# Mutating a minibinder against a DUF86 protein

The target is a DUF86 domain-containing protein from Actinomycetota, possibly one domain of it. Its site is mostly helical, mixing arginines and glutamines with nonpolar side chains and adjoining loops.

Target sequence: MRAVLVDAEVVGRRLREIGRRLAALRDVRSNGESTFLTDLALQAQAERHLQLALQCAIDIALHILADDTDRTPDDYGTAFRELGALGVLESDLADRLRLAAGLRNVLVHAYLEVDPARIWMHLSRLGDLEDYARAVDAYLQRAP

Starting 68-residue binder: SKYSEEEILQQFKTSDPEVYKILKEKGVEGLFAEDSPFYEAGKTPEGRDKLIKNLKEDAEDMLAIDAQ

Here is the predicted structure of the unmutated complex.
């Protein structure tokens, strides 16, 4: 069984999940900043959708790195930087996704509440995940 | 949960390699060792429970995506 076929199906499921989470996050964002900063339910929804979307993006990166190279990064920021080094992502996009990986790390690994203003900042930058999905699609089209 | 501990551990290999290394080499107690990046979370029962819950939830979500 070829690794590319298995990775493409795994990657494809995660890309579709990112799309579903982005749609939900755009709906949350449509409420506006003032409403978001005072609505605990919207904040919780955004946190969960962001966490899942970012995990899918990280998991895609780790799958590509394992398949295309023989290395496993030690942290999530390193994974996006490595994709930048491989030319899968432009360097500016890789840097922006590194910052988003920091949010996912806090959402999963920390026990304290996340500042809703930080979450809102990421809701204002959903284009970064859209650009990531496009870059991954382009990479898969040129892979053997 | 509906996934074995081994399935959850193996899912971390792809979705959270830092956690995978700690769990494989040192087990759950290793997450809260003084030299762990998660040491601060383990200082309270609430922090410990939240980290473990979040990690399991993440792994289970990824396993569920793959089951579709």
């Amino acid at each position: 069984m070829r690794a590319v076929l298995v990775d493409a199906e795994v990657v494809g499921r995660r890309l579709r999940e990112i799309g579903r989470r982005l749609a939900a996050l755009r709906d949350v964002r449509s409420n506006g900043e003032s409403t978001f900063l005072t609505d605990l339910a919207l904040q919780a929804q955004a946190e969960r959708h962001l966490q899942l979307a970012l995990q899918c993006a990280i998991d895609i990166a780790l799958h590509i790195l394992a398949d295309d190279t023989d290395r496993t990064p030690d942290d999530y920021g390193t994974a996006f930087r490595e994709l930048g080094a491989l030319g899968v992502l432009e360097s500016d996009l890789a840097d922006r996704l590194r910052l988003a990986a920091g949010l996912r790390n806090v959402l999963v690994h920390a026990y304290l509440e996340v500042d809703p203003a930080r979450i809102w900042m990421h809701l204002s930058r959903l284009g970064d995940l859209e650009d990531y999905a496009r870059a991954v699609d382009a990479y898969l089209q040129r892979a053997p | 949960s509906k996934y074995s501990e081994e399935e959850i551990l193996q899912q971390f290999k792809t979705s959270d390699p830092e956690v995978y290394k700690i769990l494989k080499e040192k087990g759950v107690e290793g997450l809260f060792a003084e030299d762990s990046p998660f040491y601060e979370a383990g200082k309270t029962p609430e922090g410990r429970d939240k980290l473990i819950k979040n990690l399991k939830e993440d792994a289970e979500d990824m396993l569920a995506i793959d089951a579709q």

All structures here are predicted, and each outcome reflects a computed assessment of the interface, with nothing measured. Each design mutates the parent, the best binder so far, which stays in place unless outperformed.

## 1. E18Q

What does removing the charge at binder position 18, in helix 2, do?

Result: E18Q scores level with the parent. Glutamate makes no steady target contact, and glutamine only grazes the target's H109, which apparently adds little.

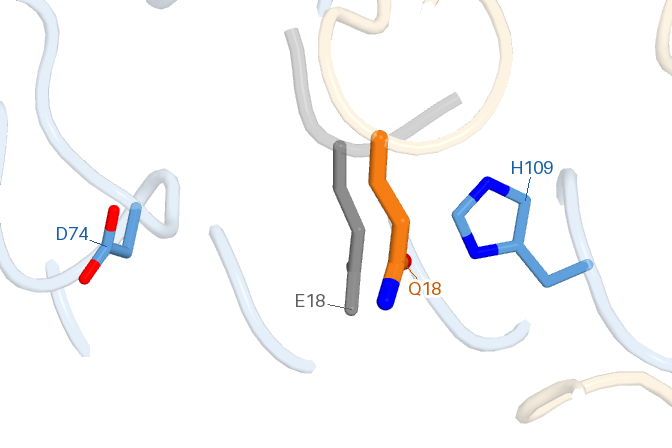
E18Q near target D74 and H109, with the old side chain gray, the new one orange and target residues blue. The close-ups each come from a single predicted structure, whose polar contacts are dashed; the text follows the consensus of the predictions, so the two can differ.

## 2. A41S

How does a hydroxyl at position 41, in the binder's helix 4, fare?

Result: A41S leaves the ranking about the same. Alanine packs against target Y111, whereas serine just brushes H109 and Y111. Binder K50 and N54 also lose contacts, so the contacts alone do not explain the even outcome.

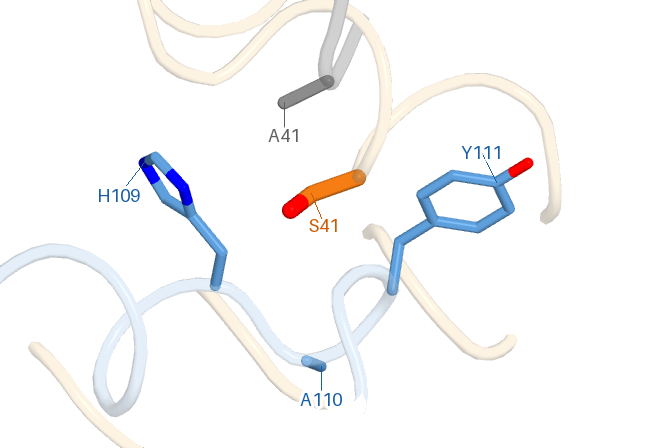
A41S beside target H109, A110 and Y111.

## 3. D66L

What happens with leucine at position 66, late in the binder's helix 5?

Result: D66L scores below the parent. Aspartate forms salt bridges with target R13 and R14, which leucine cannot do. The mutant has no reliable predicted pose, so blaming the lost pairing is an inference.

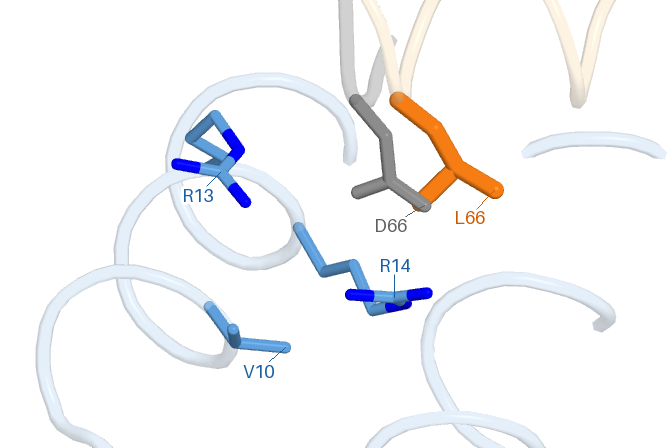
D66L with target V10, R13 and R14.

## 4. L51I

Are leucine and isoleucine interchangeable at binder position 51, in helix 5?

Result: L51I underperforms in silico. Leucine rests against target H109, while the mutant cannot be placed with confidence. Isoleucine branches closer to the backbone, which may suit the helix or this contact less well.

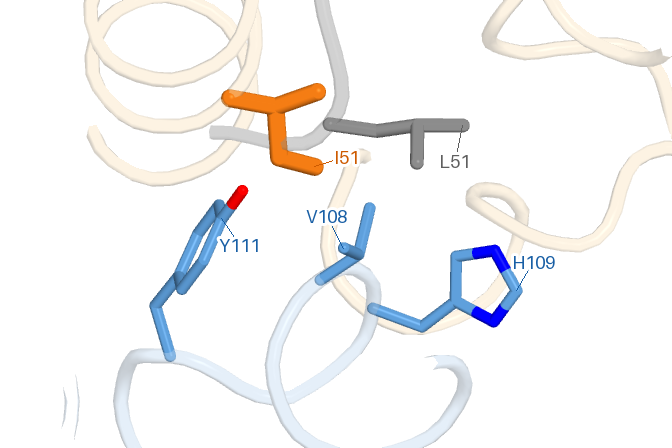
L51I with target V108, H109 and Y111.

## 5. L55W

What does a large aromatic ring do at binder position 55, one turn further along?

Result: L55W ranks alongside the parent. Leucine only skims target V108 and H109. Tryptophan packs against H109, but binder N54 loses its contact with V108, and the gain and loss may cancel.

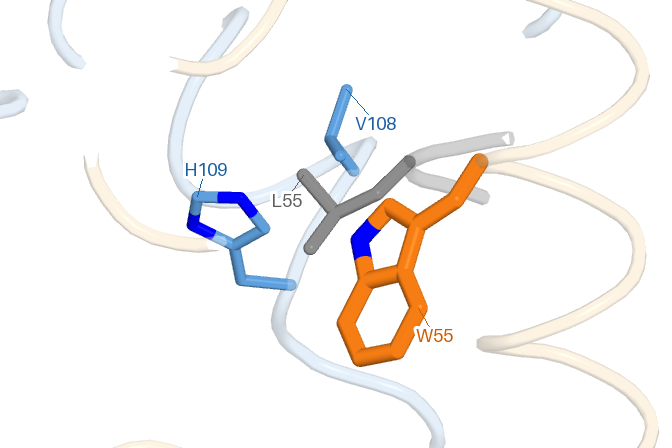
L55W next to target V108 and H109.

## 6. S15N

How does asparagine compare with serine at position 15, in the binder's helix 1?

Result: S15N makes no appreciable difference. Both residues hydrogen-bond to target Q55 and Y76 through the backbone, which may explain the tolerance. Asparagine adds packing on Q55, and binder I65 meets target L52, without evident benefit.

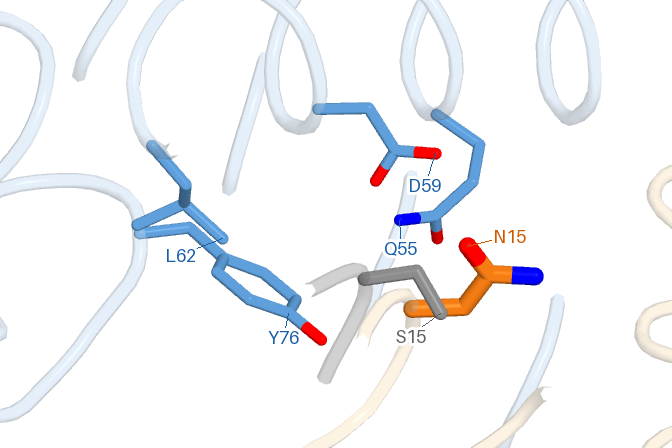
S15N among target Q55, D59, L62 and Y76.

## 7. D66W

What about tryptophan at binder position 66?

Result: D66W ranks lower than the parent. No dependable pose emerges. Like leucine, tryptophan lacks the charge that pairs aspartate with target R13 and R14, and its larger surface does not seem to compensate.

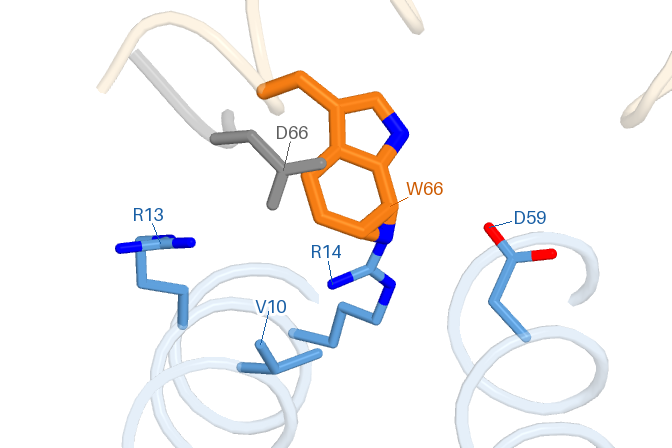
D66W with target V10, R13, R14 and D59.

## 8. Q10E

What follows from adding a negative charge at position 10, in the binder's helix 1?

Result: Q10E outperforms the parent in silico and is carried forward. Neither residue steadily touches the target, so contacts do not explain the gain. Longer-range attraction to the site's arginines is one possibility.

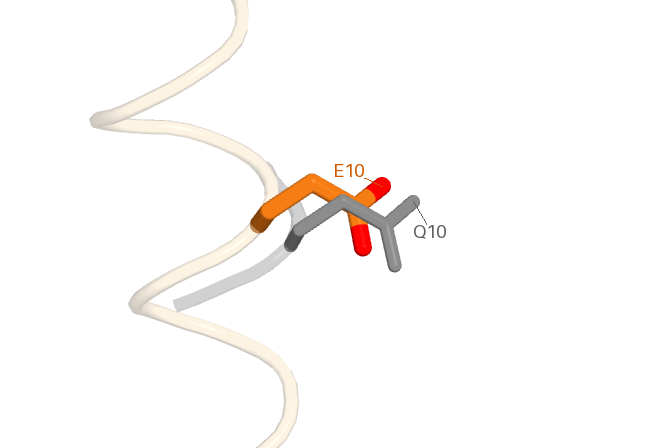
Q10E, with no target residue close enough to be drawn.

## 9. D66E

How does a longer acid fare at binder position 66?

Result: D66E scores below the new parent. Glutamate keeps the charge, yet its pose is uncertain. Together with leucine and tryptophan, this suggests that pairing with target R13 and R14 depends on aspartate's short reach as well as its charge.

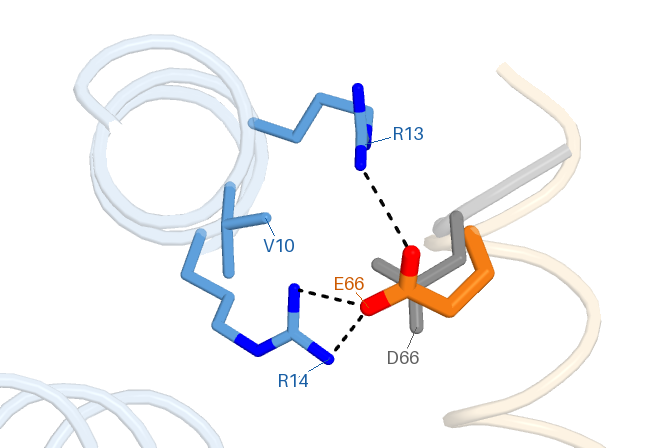
D66E with target V10, R13 and R14.

## 10. S15L

What does a nonpolar side chain do at binder position 15?

Result: S15L ranks far lower than the parent. In this parent, serine lies against target Q55 and its backbone hydrogen-bonds to Y76, while leucine yields no trustworthy pose. Since similarly sized asparagine is tolerated in the starting binder, polarity probably matters more than bulk.

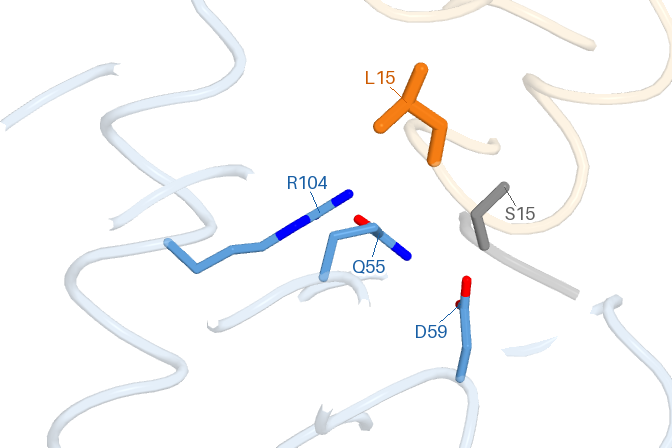
S15L near target Q55, D59 and R104.

## 11. D61W

How does tryptophan compare with aspartate at position 61, in the binder's helix 5?

Result: D61W underperforms in silico by a wide margin. Aspartate forms a salt bridge with target R48, and the mutant has no confident placement. Lost charge, added bulk or both could be responsible.

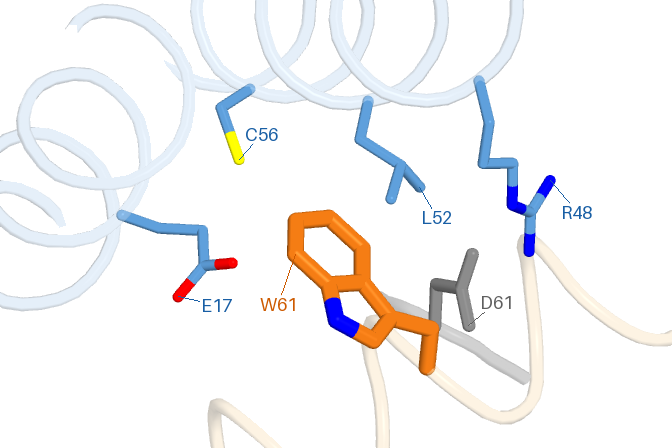
D61W among target E17, R48, L52 and C56.

## 12. A41E

What happens when binder position 41 becomes an acid?

Result: A41E scores below the parent. Alanine sits against target Y111, but glutamate leaves the pose unresolved. Given the earlier tolerance of serine, this spot appears to prefer a small, uncharged residue.

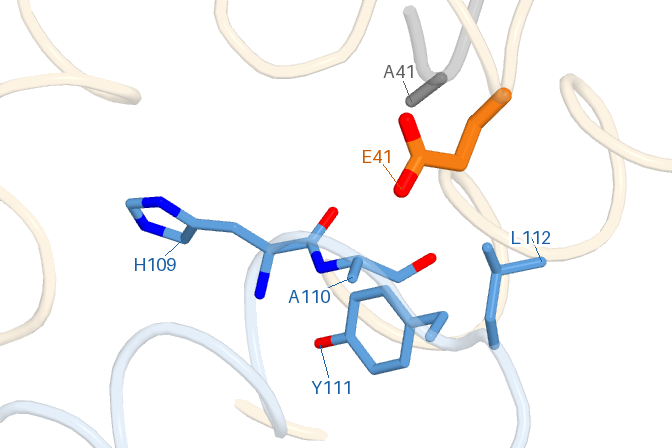
A41E beside target H109, A110, Y111 and L112.

## 13. E18G

What does removing the side chain at binder position 18 do?

Result: E18G ranks higher and becomes the parent. Where glutamate has no steady contact, glycine hydrogen-bonds to target Y76 through its backbone. Binder D16 now packs on Y76, V19 meets target P73, and K21 forms a salt bridge with target D70, although binder S15 loses its contacts with Q55 and Y76.

Glutamine makes no difference at this position, so charge removal alone is an unlikely cause. Glycine's small size or flexibility may let helix 2 settle closer to the target.

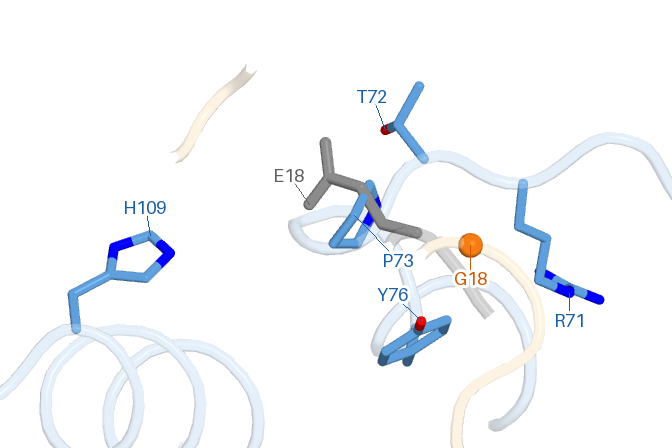
E18G with target R71, T72, P73, Y76 and H109.

## 14. P17G

How does glycine fare at the neighboring binder position, 17?

Result: P17G scores far below the parent. Proline packs against target L62 and Y76, while glycine holds no steady contact. The links from binder G18, V19 and K21 to the target disappear too. Proline's rigid ring probably both fills space and positions the start of helix 2.

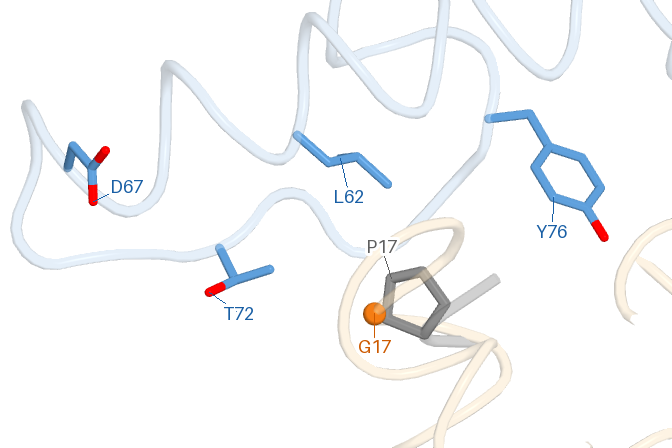
P17G with target L62, D67, T72 and Y76.

## 15. D58N

What comes of exchanging an acid for its amide at position 58, in the binder's helix 5?

Result: D58N outperforms the parent in silico by a large margin and is kept. In the parent, aspartate hydrogen-bonds to target Q51, without the R104 salt bridge seen in the starting binder. Asparagine bonds to both Q51 and Q55 and packs against Q55 and V108. Binder S15 gains hydrogen bonds to target D59 and R104, and binder D16 packs on target H109.

An amide can donate as well as accept hydrogen bonds, and is easier to bury than a charge, which plausibly suits these glutamines.

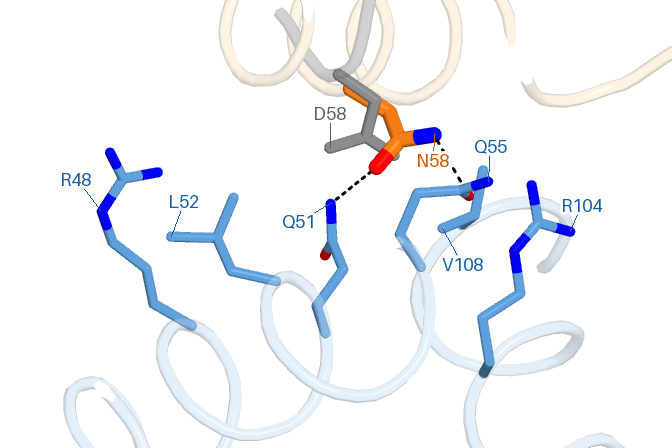
D58N among target R48, Q51, L52, Q55, R104 and V108.

## 16. I22L

Does side-chain branching matter at position 22, in the binder's helix 2?

Result: I22L scores about even with the parent and is not kept. Both residues pack against target P73, so either shape seems adequate. Binder S15 gains packing on target Q55 as N58 loses it, and binder P37 meets target D74.

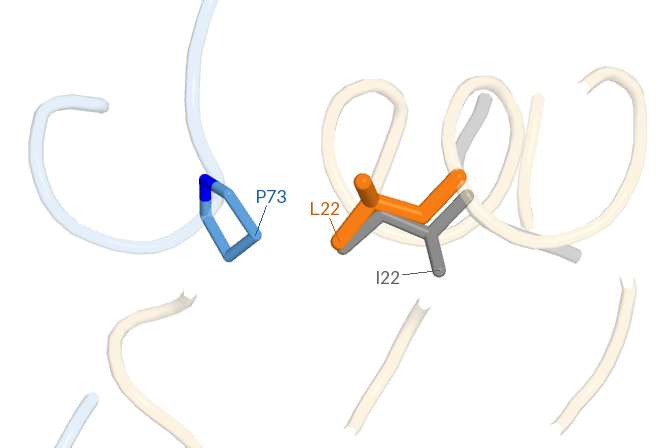
I22L against target P73.

## The final design

The best design overall carries Q10E, E18G and D58N. It ranks far higher than the start, and its interface is predicted with confidence.

Final sequence: SKYSEEEILEQFKTSDPGVYKILKEKGVEGLFAEDSPFYEAGKTPEGRDKLIKNLKENAEDMLAIDAQ

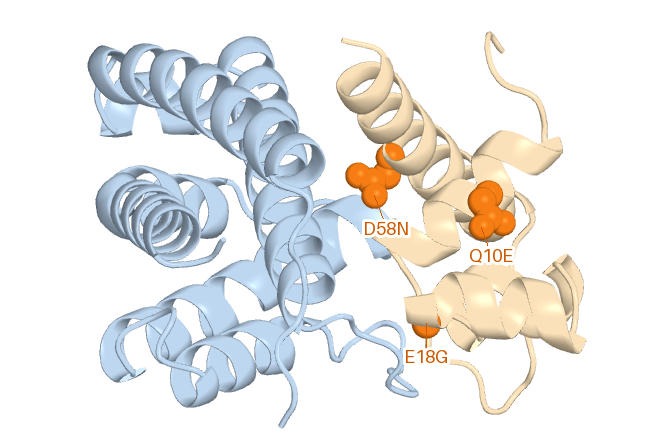
The whole final complex, with the target pale blue, the binder pale orange and side chains that differ from the start as orange spheres.

## What this target wants from a binder

Along binder helix 5, the predictions favor a neutral amide at 58 for target Q51 and Q55, and aspartates at 61 and 66 for target R48 and the R13/R14 pair. They also prefer leucine to isoleucine at 51, against target H109.

Around the start of binder helix 2, they favor a small polar residue at 15, proline at 17 against target L62 and Y76, and glycine at 18. Binder D16 pairs with target R104 and hydrogen-bonds to Y76 and H109, though no mutation tests it. Elsewhere on the binder, a small uncharged residue suits 41, beside target Y111, and either isoleucine or leucine serves at 22. Glutamate is favored at 10, away from the interface.

The binder changes predicted to be worth avoiding are leucine at 15, glycine at 17, glutamate at 41, isoleucine at 51, tryptophan at 61, and leucine, tryptophan or even glutamate at 66.